The target was a DUF1885 family protein from Metabacillus arenae: MASYAFIKLGEADTGFSREDLLHYIQYYKEITSKTGQQLDWGYENAAFPYDVDDVDDHLVLASKERGYYKIFLSVQQKDENEQKHTYIQVFLPEKATHGDKGKANEFCKFIAKKVKGELHLFSGKVMSFNKK

The starting binder was a nanobody, numbered sequentially along its chain: QVQLVESGGGLVQAGGSLTLSCVASGRTASLEGRGWFRQAPGKEREFVAAINLLTRTINYADSVKGRFTISRDDAKNTVYLQMNSLKPEETAVYYCAAAYPSRPATTPSDARYWGQGTQVTVSS

Here is the predicted structure of the unmutated complex.
Amino acid sequence: MASYAFIKLGEADTGFSREDLLHYIQYYKEITSKTGQQLDWGYENAAFPYDVDDVDDHLVLASKERGYYKIFLSVQQKDENEQKHTYIQVFLPEKATHGDKGKANEFCKFIAKKVKGELHLFSGKVMSFNKK
Amino acid sequence: QVQLVESGGGLVQAGGSLTLSCVASGRTASLEGRGWFRQAPGKEREFVAAINLLTRTINYADSVKGRFTISRDDAKNTVYLQMNSLKPEETAVYYCAAAYPSRPATTPSDARYWGQGTQVTVSS
């Protein structure tokens, strides 16, 4: 079943772009792959089982590993109450697996903490990291 | 929203050293690109050094390699520029810049925010 999570950024983050999001995802891939190598036993592939593709208006995380399919990420802006808000949307397609949902939750929490955003999880739970 | 404040500038003799500081405040979490630029009178602002706080990538202008060192203190949200073996032609106003992480912060157009600048004067 298709589902969304999103991260609401601060009011001044209107310059945050898809290319910026790509940098956070690539950094996450780098650190989790290094941790997996240190722990051995194939963990580095299971830690981040996706190839990252930057397409025109979103990012595609696609996997050839068993138990994983795809995650989509995008950066969107919405006008709400005469203010512009930037959102990072994390989309699980209908064919997404339990593995994809687990990894998407990890990405959401990592990114939201790094950008000090407000995370709205797939469950509807809200986690705020925007305190300074 | 975001404020960058440079300090540590001053007068120094050629061959001397200075350490510049740039303290960032406000909503800075996504501004992982940090850089130092300088502008001499009548010249365009030029790149000196940059660090990407997310990836830890560092870049220097060719003219300062081996003499200048950029570093960070994340607890203080501060970036430093250690300048050694200073030359008179390095007299300029030095500016701190902050950028989103997709920008290397190596050209002025990469910067989202600028500091007010700090004067460095290197005497003969």
């Amino acid at each position: 079943m298709a589902s969304y999570a999103f991260i609401k950024l601060g009011e001044a983050d209107t310059g945050f772009s898809r290319e910026d999001l790509l940098h956070y995802i690539q950094y996450y891939k780098e650190i989790t792959s290094k941790t997996g190598q240190q722990l051995d036993w194939g963990y580095e592939n299971a830690a981040f089982p996706y190839d990252v593709d930057d397409v025109d208006d979103h990012l595609v995380l696609a996997s050839k590993e068993r138990g994983y399919y795809k995650i989509f990420l995008s950066v969107q802006q919405k006008d709400e109450n005469e203010q512009k808000h930037t959102y990072i949307q994390v989309f699980l397609p209908e064919k997404a697996t339990h593995g994809d949902k687990g990894k998407a939750n990890e990405f959401c929490k990592f990114i939201a903490k790094k950008v000090k955003g407000e995370l709205h999880l797939f469950s509807g739970k809200v986690m705020s990291f925007n305190k300074k | 929203q975001v404020q960058l404040v440079e300090s540590g500038g001053g007068l120094v003799q050629a061959g001397g050293s200075l350490t510049l500081s740039c303290v960032a405040s406000g909503r800075t979490a996504s501004l992982e690109g940090r850089g130092w630029f300088r502008q001499a009178p009548g010249k365009e602002r030029e790149f000196v050094a940059a660090i990407n706080l997310l990836t830890r990538t560092i870049n220097y202008a060719d003219s300062v390699k081996g003499r200048f060192t950029i570093s960070r203190d994340d607890a203080k949200n501060t970036v430093y520029l250690q300048m050694n073996s200073l030359k008179p032609e390095e007299t300029a106003v030095y500016y701190c810049a902050a950028a989103y992480p997709s920008r290397p912060a190596t050209t002025p157009s990469d910067a989202r925010y600028w500091g007010q600048g700090t004067q460095v004067t290197v005497s003969s």

None of these binders was made or assayed, and all structures and binding effects are computed predictions.

The first mutant, R56K/Y100E/R112P, was predicted to diminish binding relative to the starting design. Binder Tyr100, in CDR3, had rested against target Gly15, Phe16 and Asp20, whereas Arg56 and Arg112 had only grazed the target. The mutant could not be placed reliably. A glutamate at position 100 plausibly sacrificed aromatic packing and put a negative charge beside target Asp20. The starting design remained the current lead.

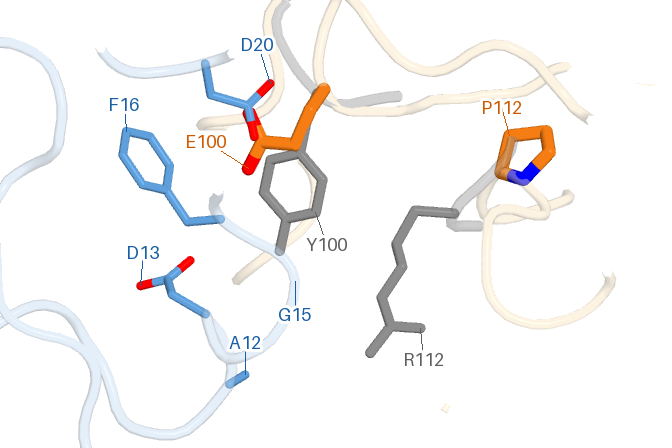
Y100E and R112P overlaid on the earlier pose near target Ala12, Phe16 and Asp20, with old side chains gray, new ones orange and target residues blue. These views use one predicted model apiece and draw its polar contacts as dashes; a bond that most other predictions lack is treated as absent in the text.

R27H/A105L gave a predicted gain and became the current lead. In CDR1, binder Arg27 had formed a salt bridge with target Asp13 and a hydrogen bond to the backbone of target Val115. His27 instead hydrogen-bonded to Asp13 and lay against target Ala12, while binder Tyr100 acquired hydrogen bonds to the target backbone at Ala12 and Gly15. Binder position 105 made no lasting contact as either alanine or leucine. The added bonds may have helped, but neither edit could be credited alone.

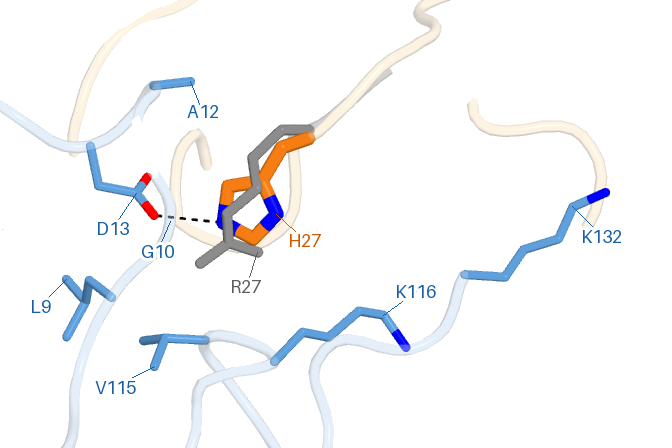
R27H near target Gly10, Ala12, Asp13, Val115 and Lys116.

With L54V/Y100H/S102Y, the predicted loss was large, and no dependable pose emerged. In the current lead, Leu54 of CDR2 had packed against target Tyr24, Tyr27 and Lys114, and binder Ser102 had hydrogen-bonded to target Asp20 through both backbone and side chain. Valine may have been too short to preserve the packing, and tyrosine too large for the serine's place. Replacing Tyr100 was another possible cause.

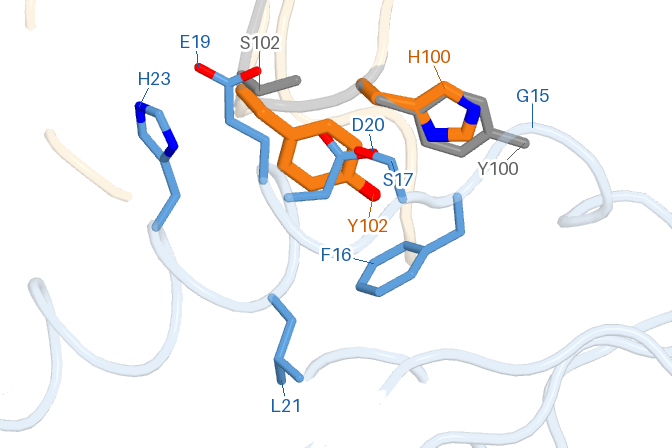
S102Y and Y100H overlaid on the earlier pose near target Phe16, Glu19 and Asp20.

L54R/P101N was predicted to diminish binding sharply. Binder Pro101 had lain against Asp20, His23 and Tyr24 on a target helix, next to the surface covered by Leu54. The mutant's placement was uncertain, so its contacts could not be read. Arginine would have brought a positive charge to a hydrophobic contact near target Lys114, although this mutant could not separate that effect from the removal of proline.

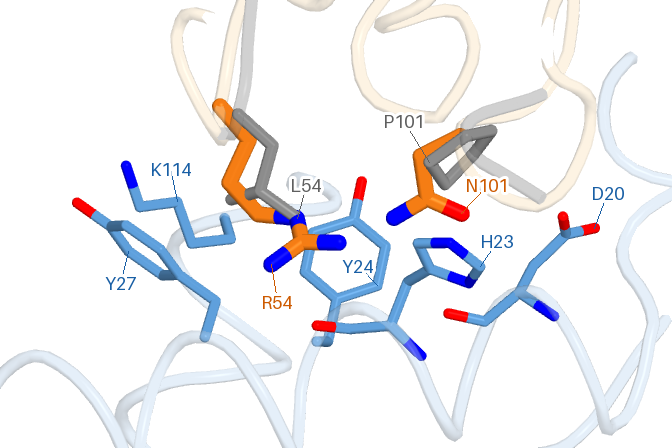
L54R and P101N on the earlier pose, with target His23, Tyr24, Tyr27 and Lys114.

L54G/R112H/Y113E produced a large predicted loss and no credible complex. Binder Arg112 and Tyr113 had only brushed the target loop around Ala12. Glycine removed the entire side chain that had covered target Tyr24 and Tyr27, making L54G the likeliest cause, though the peripheral edits could also have disturbed CDR3.

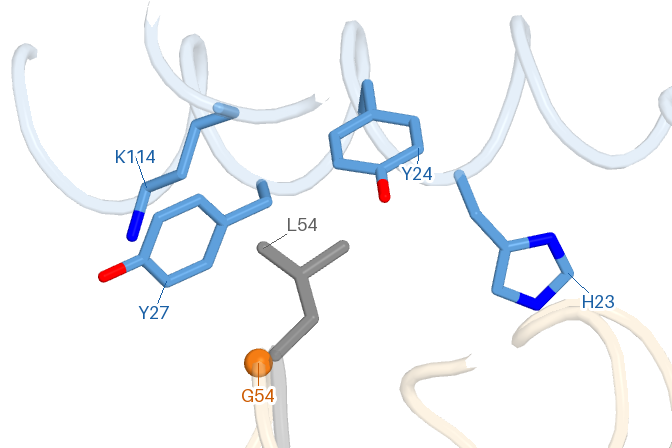
L54G on the earlier pose, beside target Tyr24, Tyr27 and Lys114.

For Y100S/P101Y/R112K, binding was predicted to diminish greatly, and the binder's position was unresolved. Binder Tyr100 and Pro101 had together spanned the target from the Ala12 loop to helical Tyr24. Serine probably lacked the reach to replace the tyrosine's hydrogen bonds, while a bulky ring at position 101 may have crowded the helix.

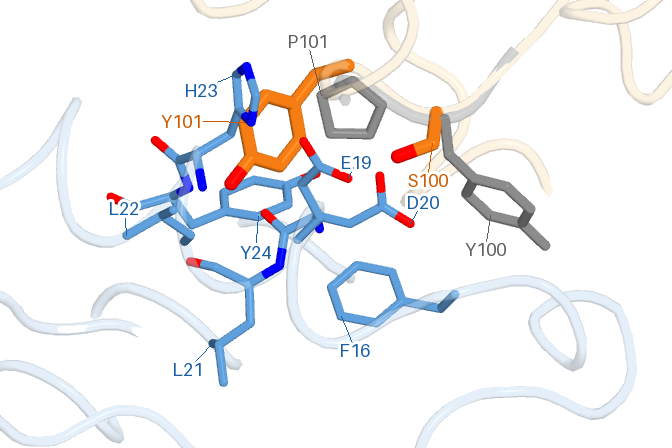
P101Y and Y100S overlaid on the earlier pose near target Phe16, Asp20, His23 and Tyr24.

The mutant S30Q/S102H/R112I showed a large predicted loss, without a reliable pose. Binder Ser30 had hydrogen-bonded to target Asp13, much as Ser102 had to target Asp20. A serine hydroxyl can engage a carboxylate close to the binder's backbone, and the longer glutamine and histidine may have fitted those distances poorly despite being polar.

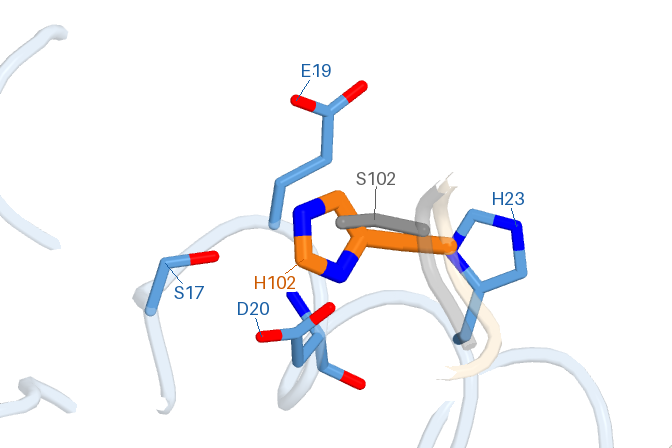
S102H on the earlier pose, with target Ser17, Glu19, Asp20 and His23.

S102W/Y113Q was predicted to diminish binding severely and yielded no trustworthy placement. Binder Tyr113 had made only glancing contact, whereas Ser102 had sat against target Glu19 and Asp20. Tyrosine, histidine and tryptophan at position 102 had now all accompanied large losses, suggesting that the site suited a small hydrogen-bonding side chain, although none was tried alone.

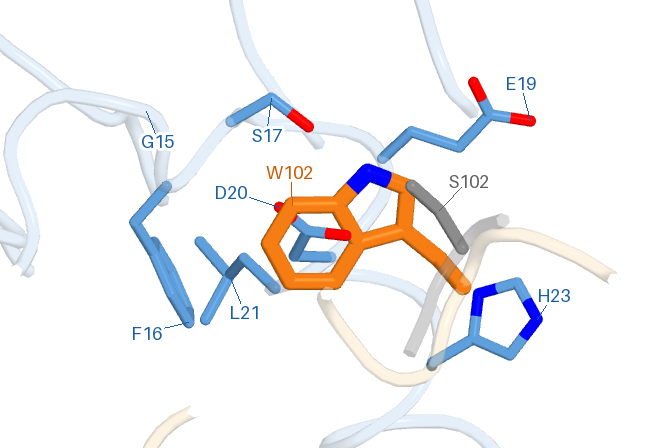
S102W on the earlier pose, near target Ser17, Glu19, Asp20 and His23.

L54V/Y113L also brought a large predicted loss, leaving the binding geometry undefined. Valine kept position 54 hydrophobic, but it is shorter than leucine and branches nearer the backbone. Because binder Tyr113 had scarcely reached the target, poorer packing against target Tyr24 and Tyr27 was the simpler explanation. A structural role for Tyr113 within the nanobody remained possible.

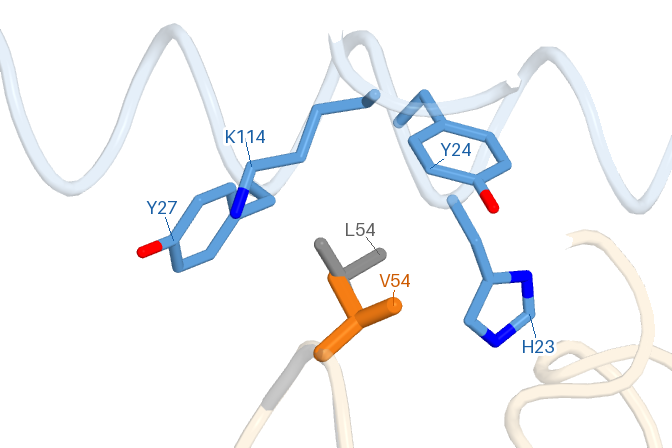
L54V overlaid on the earlier pose beside target Tyr24, Tyr27 and Lys114.

The pair Y100H/P101G was predicted to diminish binding steeply, and no convincing pose was found. Histidine may have been too short to reproduce the hydrogen bonds from binder Tyr100 to target Ala12 and Gly15. Glycine removed the proline ring that had met the target helix and probably loosened CDR3. The R27H/A105L design was still the current lead.

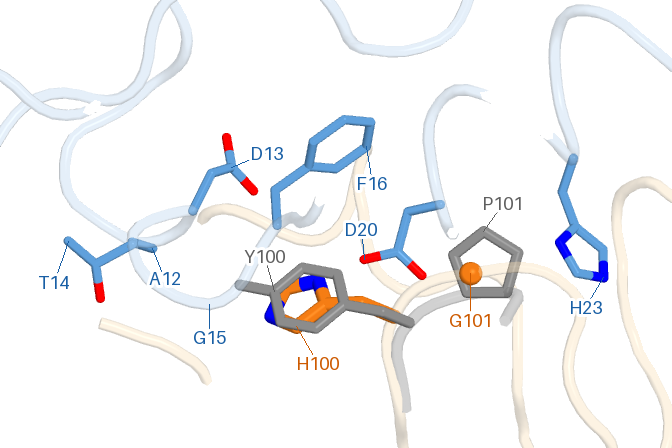
Y100H and P101G on the earlier pose, with target Ala12, Gly15, Phe16, Asp20 and His23.

H27R/A29S/P101V left predicted binding essentially unchanged and was not carried forward. The restored Arg27 regained its salt bridge with target Asp13 and hydrogen-bonded to the target backbone at Val115 and Lys116. Binder Ser29 kept alanine's packing and added a hydrogen bond to the Val115 backbone, while Val101 met the same helical residues as proline. However, the bonds from binder Ser30 to target Asp13 and from binder Tyr100 to target Ala12 disappeared, possibly offsetting these additions.

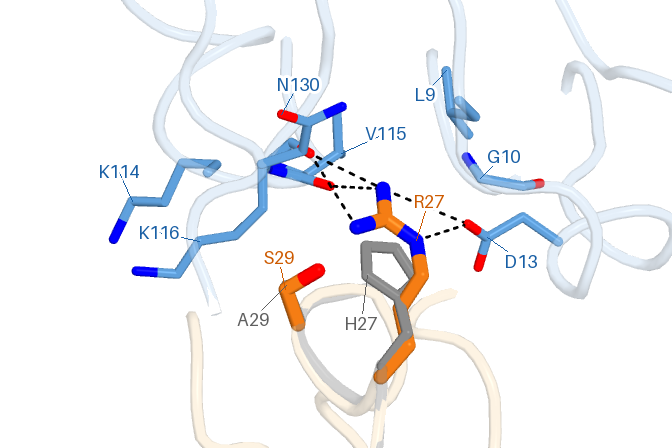
H27R and A29S near target Gly10, Asp13, Val115 and Lys116.

H27R/S30T/P101N was predicted to boost binding greatly and became the current lead. Arg27 again linked target Asp13 with the backbone of Val115 and Lys116. Binder Thr30 retained serine's hydrogen bond to Asp13 and contact with target Phe16, and also reached Val115, plausibly through its extra methyl group. Where proline had offered only packing, binder Asn101 hydrogen-bonded to target Asp20 and His23, consistent with its amide side chain and a backbone NH that proline lacks.

Arg27 had made the same contacts in the preceding mutant without a net gain, which pointed toward Thr30, Asn101 or their combination, though neither was isolated. The result also suggested that L54R had been the more damaging edit in L54R/P101N.

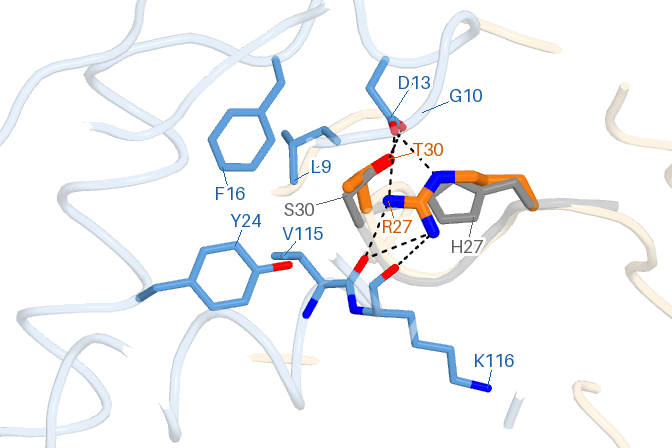
H27R and S30T near target Asp13, Phe16, Val115 and Lys116.

Against this current lead, R27K/L54T/R112L gave a large predicted loss and could not be positioned with confidence. Lysine preserved the charge of binder Arg27 but lacked the branched guanidinium group that can donate hydrogen bonds in several directions. Threonine placed a shorter, more polar side chain where Leu54 had covered target His23, Tyr24 and Tyr27. Since every earlier mutant at position 54 had fared similarly, the cost of lysine remained unclear.

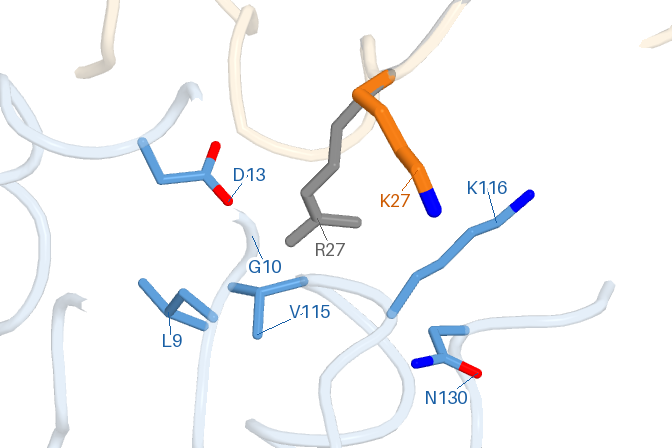
R27K overlaid on the earlier pose near target Gly10, Asp13, Val115 and Lys116.

E32A/R103S/T107R was predicted to diminish binding sharply, with no well-defined complex. Binder Glu32 had both hydrogen-bonded to target Tyr24 and leaned against it, and alanine removed a carboxylate well suited to a tyrosine hydroxyl. Binder Arg103 and Thr107 had made no persistent target contact, so the contacts could not explain any part their replacement played.

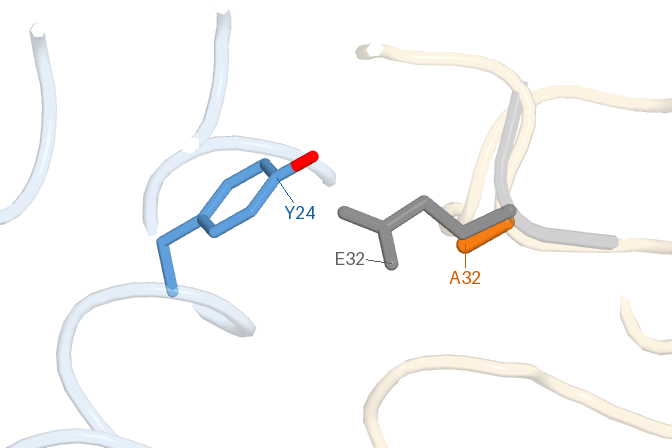
E32A on the earlier pose, beside target Tyr24.

R27T/Y100H/Y113F resulted in a predicted loss and was not retained. Thr27 only skimmed target Ala12, giving up arginine's salt bridge and backbone hydrogen bonds. His100 still packed against target Gly15, Phe16 and Asp20 and also met Asp13, but lacked tyrosine's hydrogen bonds to the loop. Phe113 made no stable contact. A new hydrogen bond from binder Arg112 to target Thr14 apparently did not compensate for the missing polar interactions.

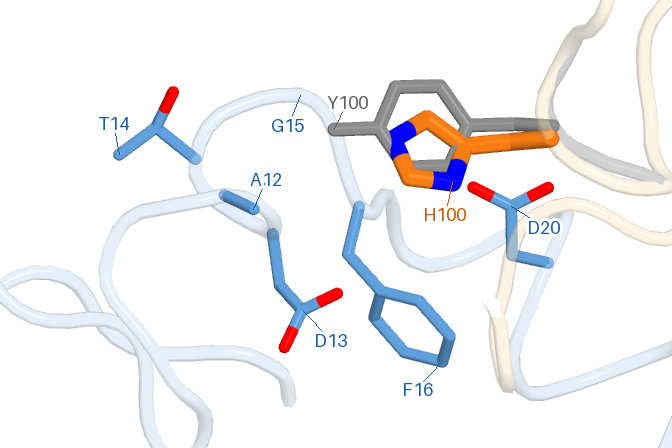
Y100H near target Ala12, Asp13, Gly15, Phe16 and Asp20.

The best design overall came from the H27R/S30T/P101N mutant: QVQLVESGGGLVQAGGSLTLSCVASGRTATLEGRGWFRQAPGKEREFVAAINLLTRTINYADSVKGRFTISRDDAKNTVYLQMNSLKPEETAVYYCAAAYNSRPLTTPSDARYWGQGTQVTVSS

It differed from the start by S30T/P101N/A105L, position 27 having returned to arginine. Its predicted gain over the starting design was large, and its interface was modelled with moderate confidence.

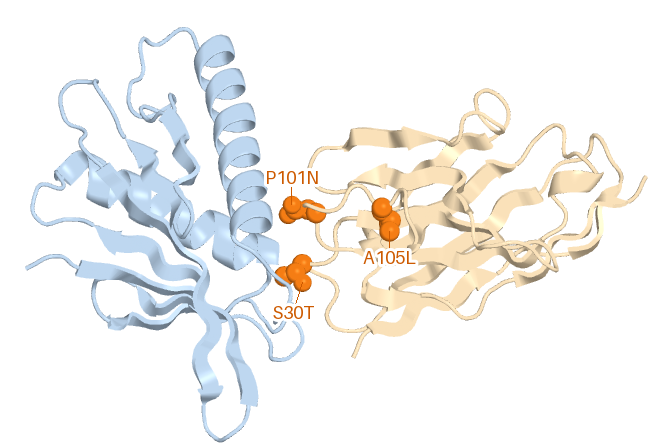
The whole final complex, with the target pale blue, the binder pale orange and the side chains changed by S30T/P101N/A105L as orange spheres.

The predictions favored a binder that engaged both the target's loops and the helix bearing Asp20, His23 and Tyr24. On the loop side, the best arrangement used a long cationic Arg27 and a short, hydroxyl-bearing Thr30 at target Asp13, with a small Ala29 against target Val115 and Lys116. His27 and Ser29 were also compatible with a bound pose. Binder Tyr100 supplied an aromatic ring against target Phe16 and hydrogen bonds to the loop backbone. Along the helix, the favored residues were hydrophobic Leu54 against the target's aromatic rings, Glu32 as a hydrogen-bond acceptor for target Tyr24, and compact, polar Asn101 and Ser102 around target Asp20. Binder Arg56 added a salt bridge to target Glu30, although it lay near the like charge of target Lys34.

The predictions disfavored shorter or charged replacements for binder Leu54, aromatic bulk at position 102 and any tested substitute for Tyr100. Fewer mutants argued against glutamine at position 30, alanine at 32, or glycine or tyrosine at 101. Because every mutant combined edits, these preferences remained inferences about individual positions.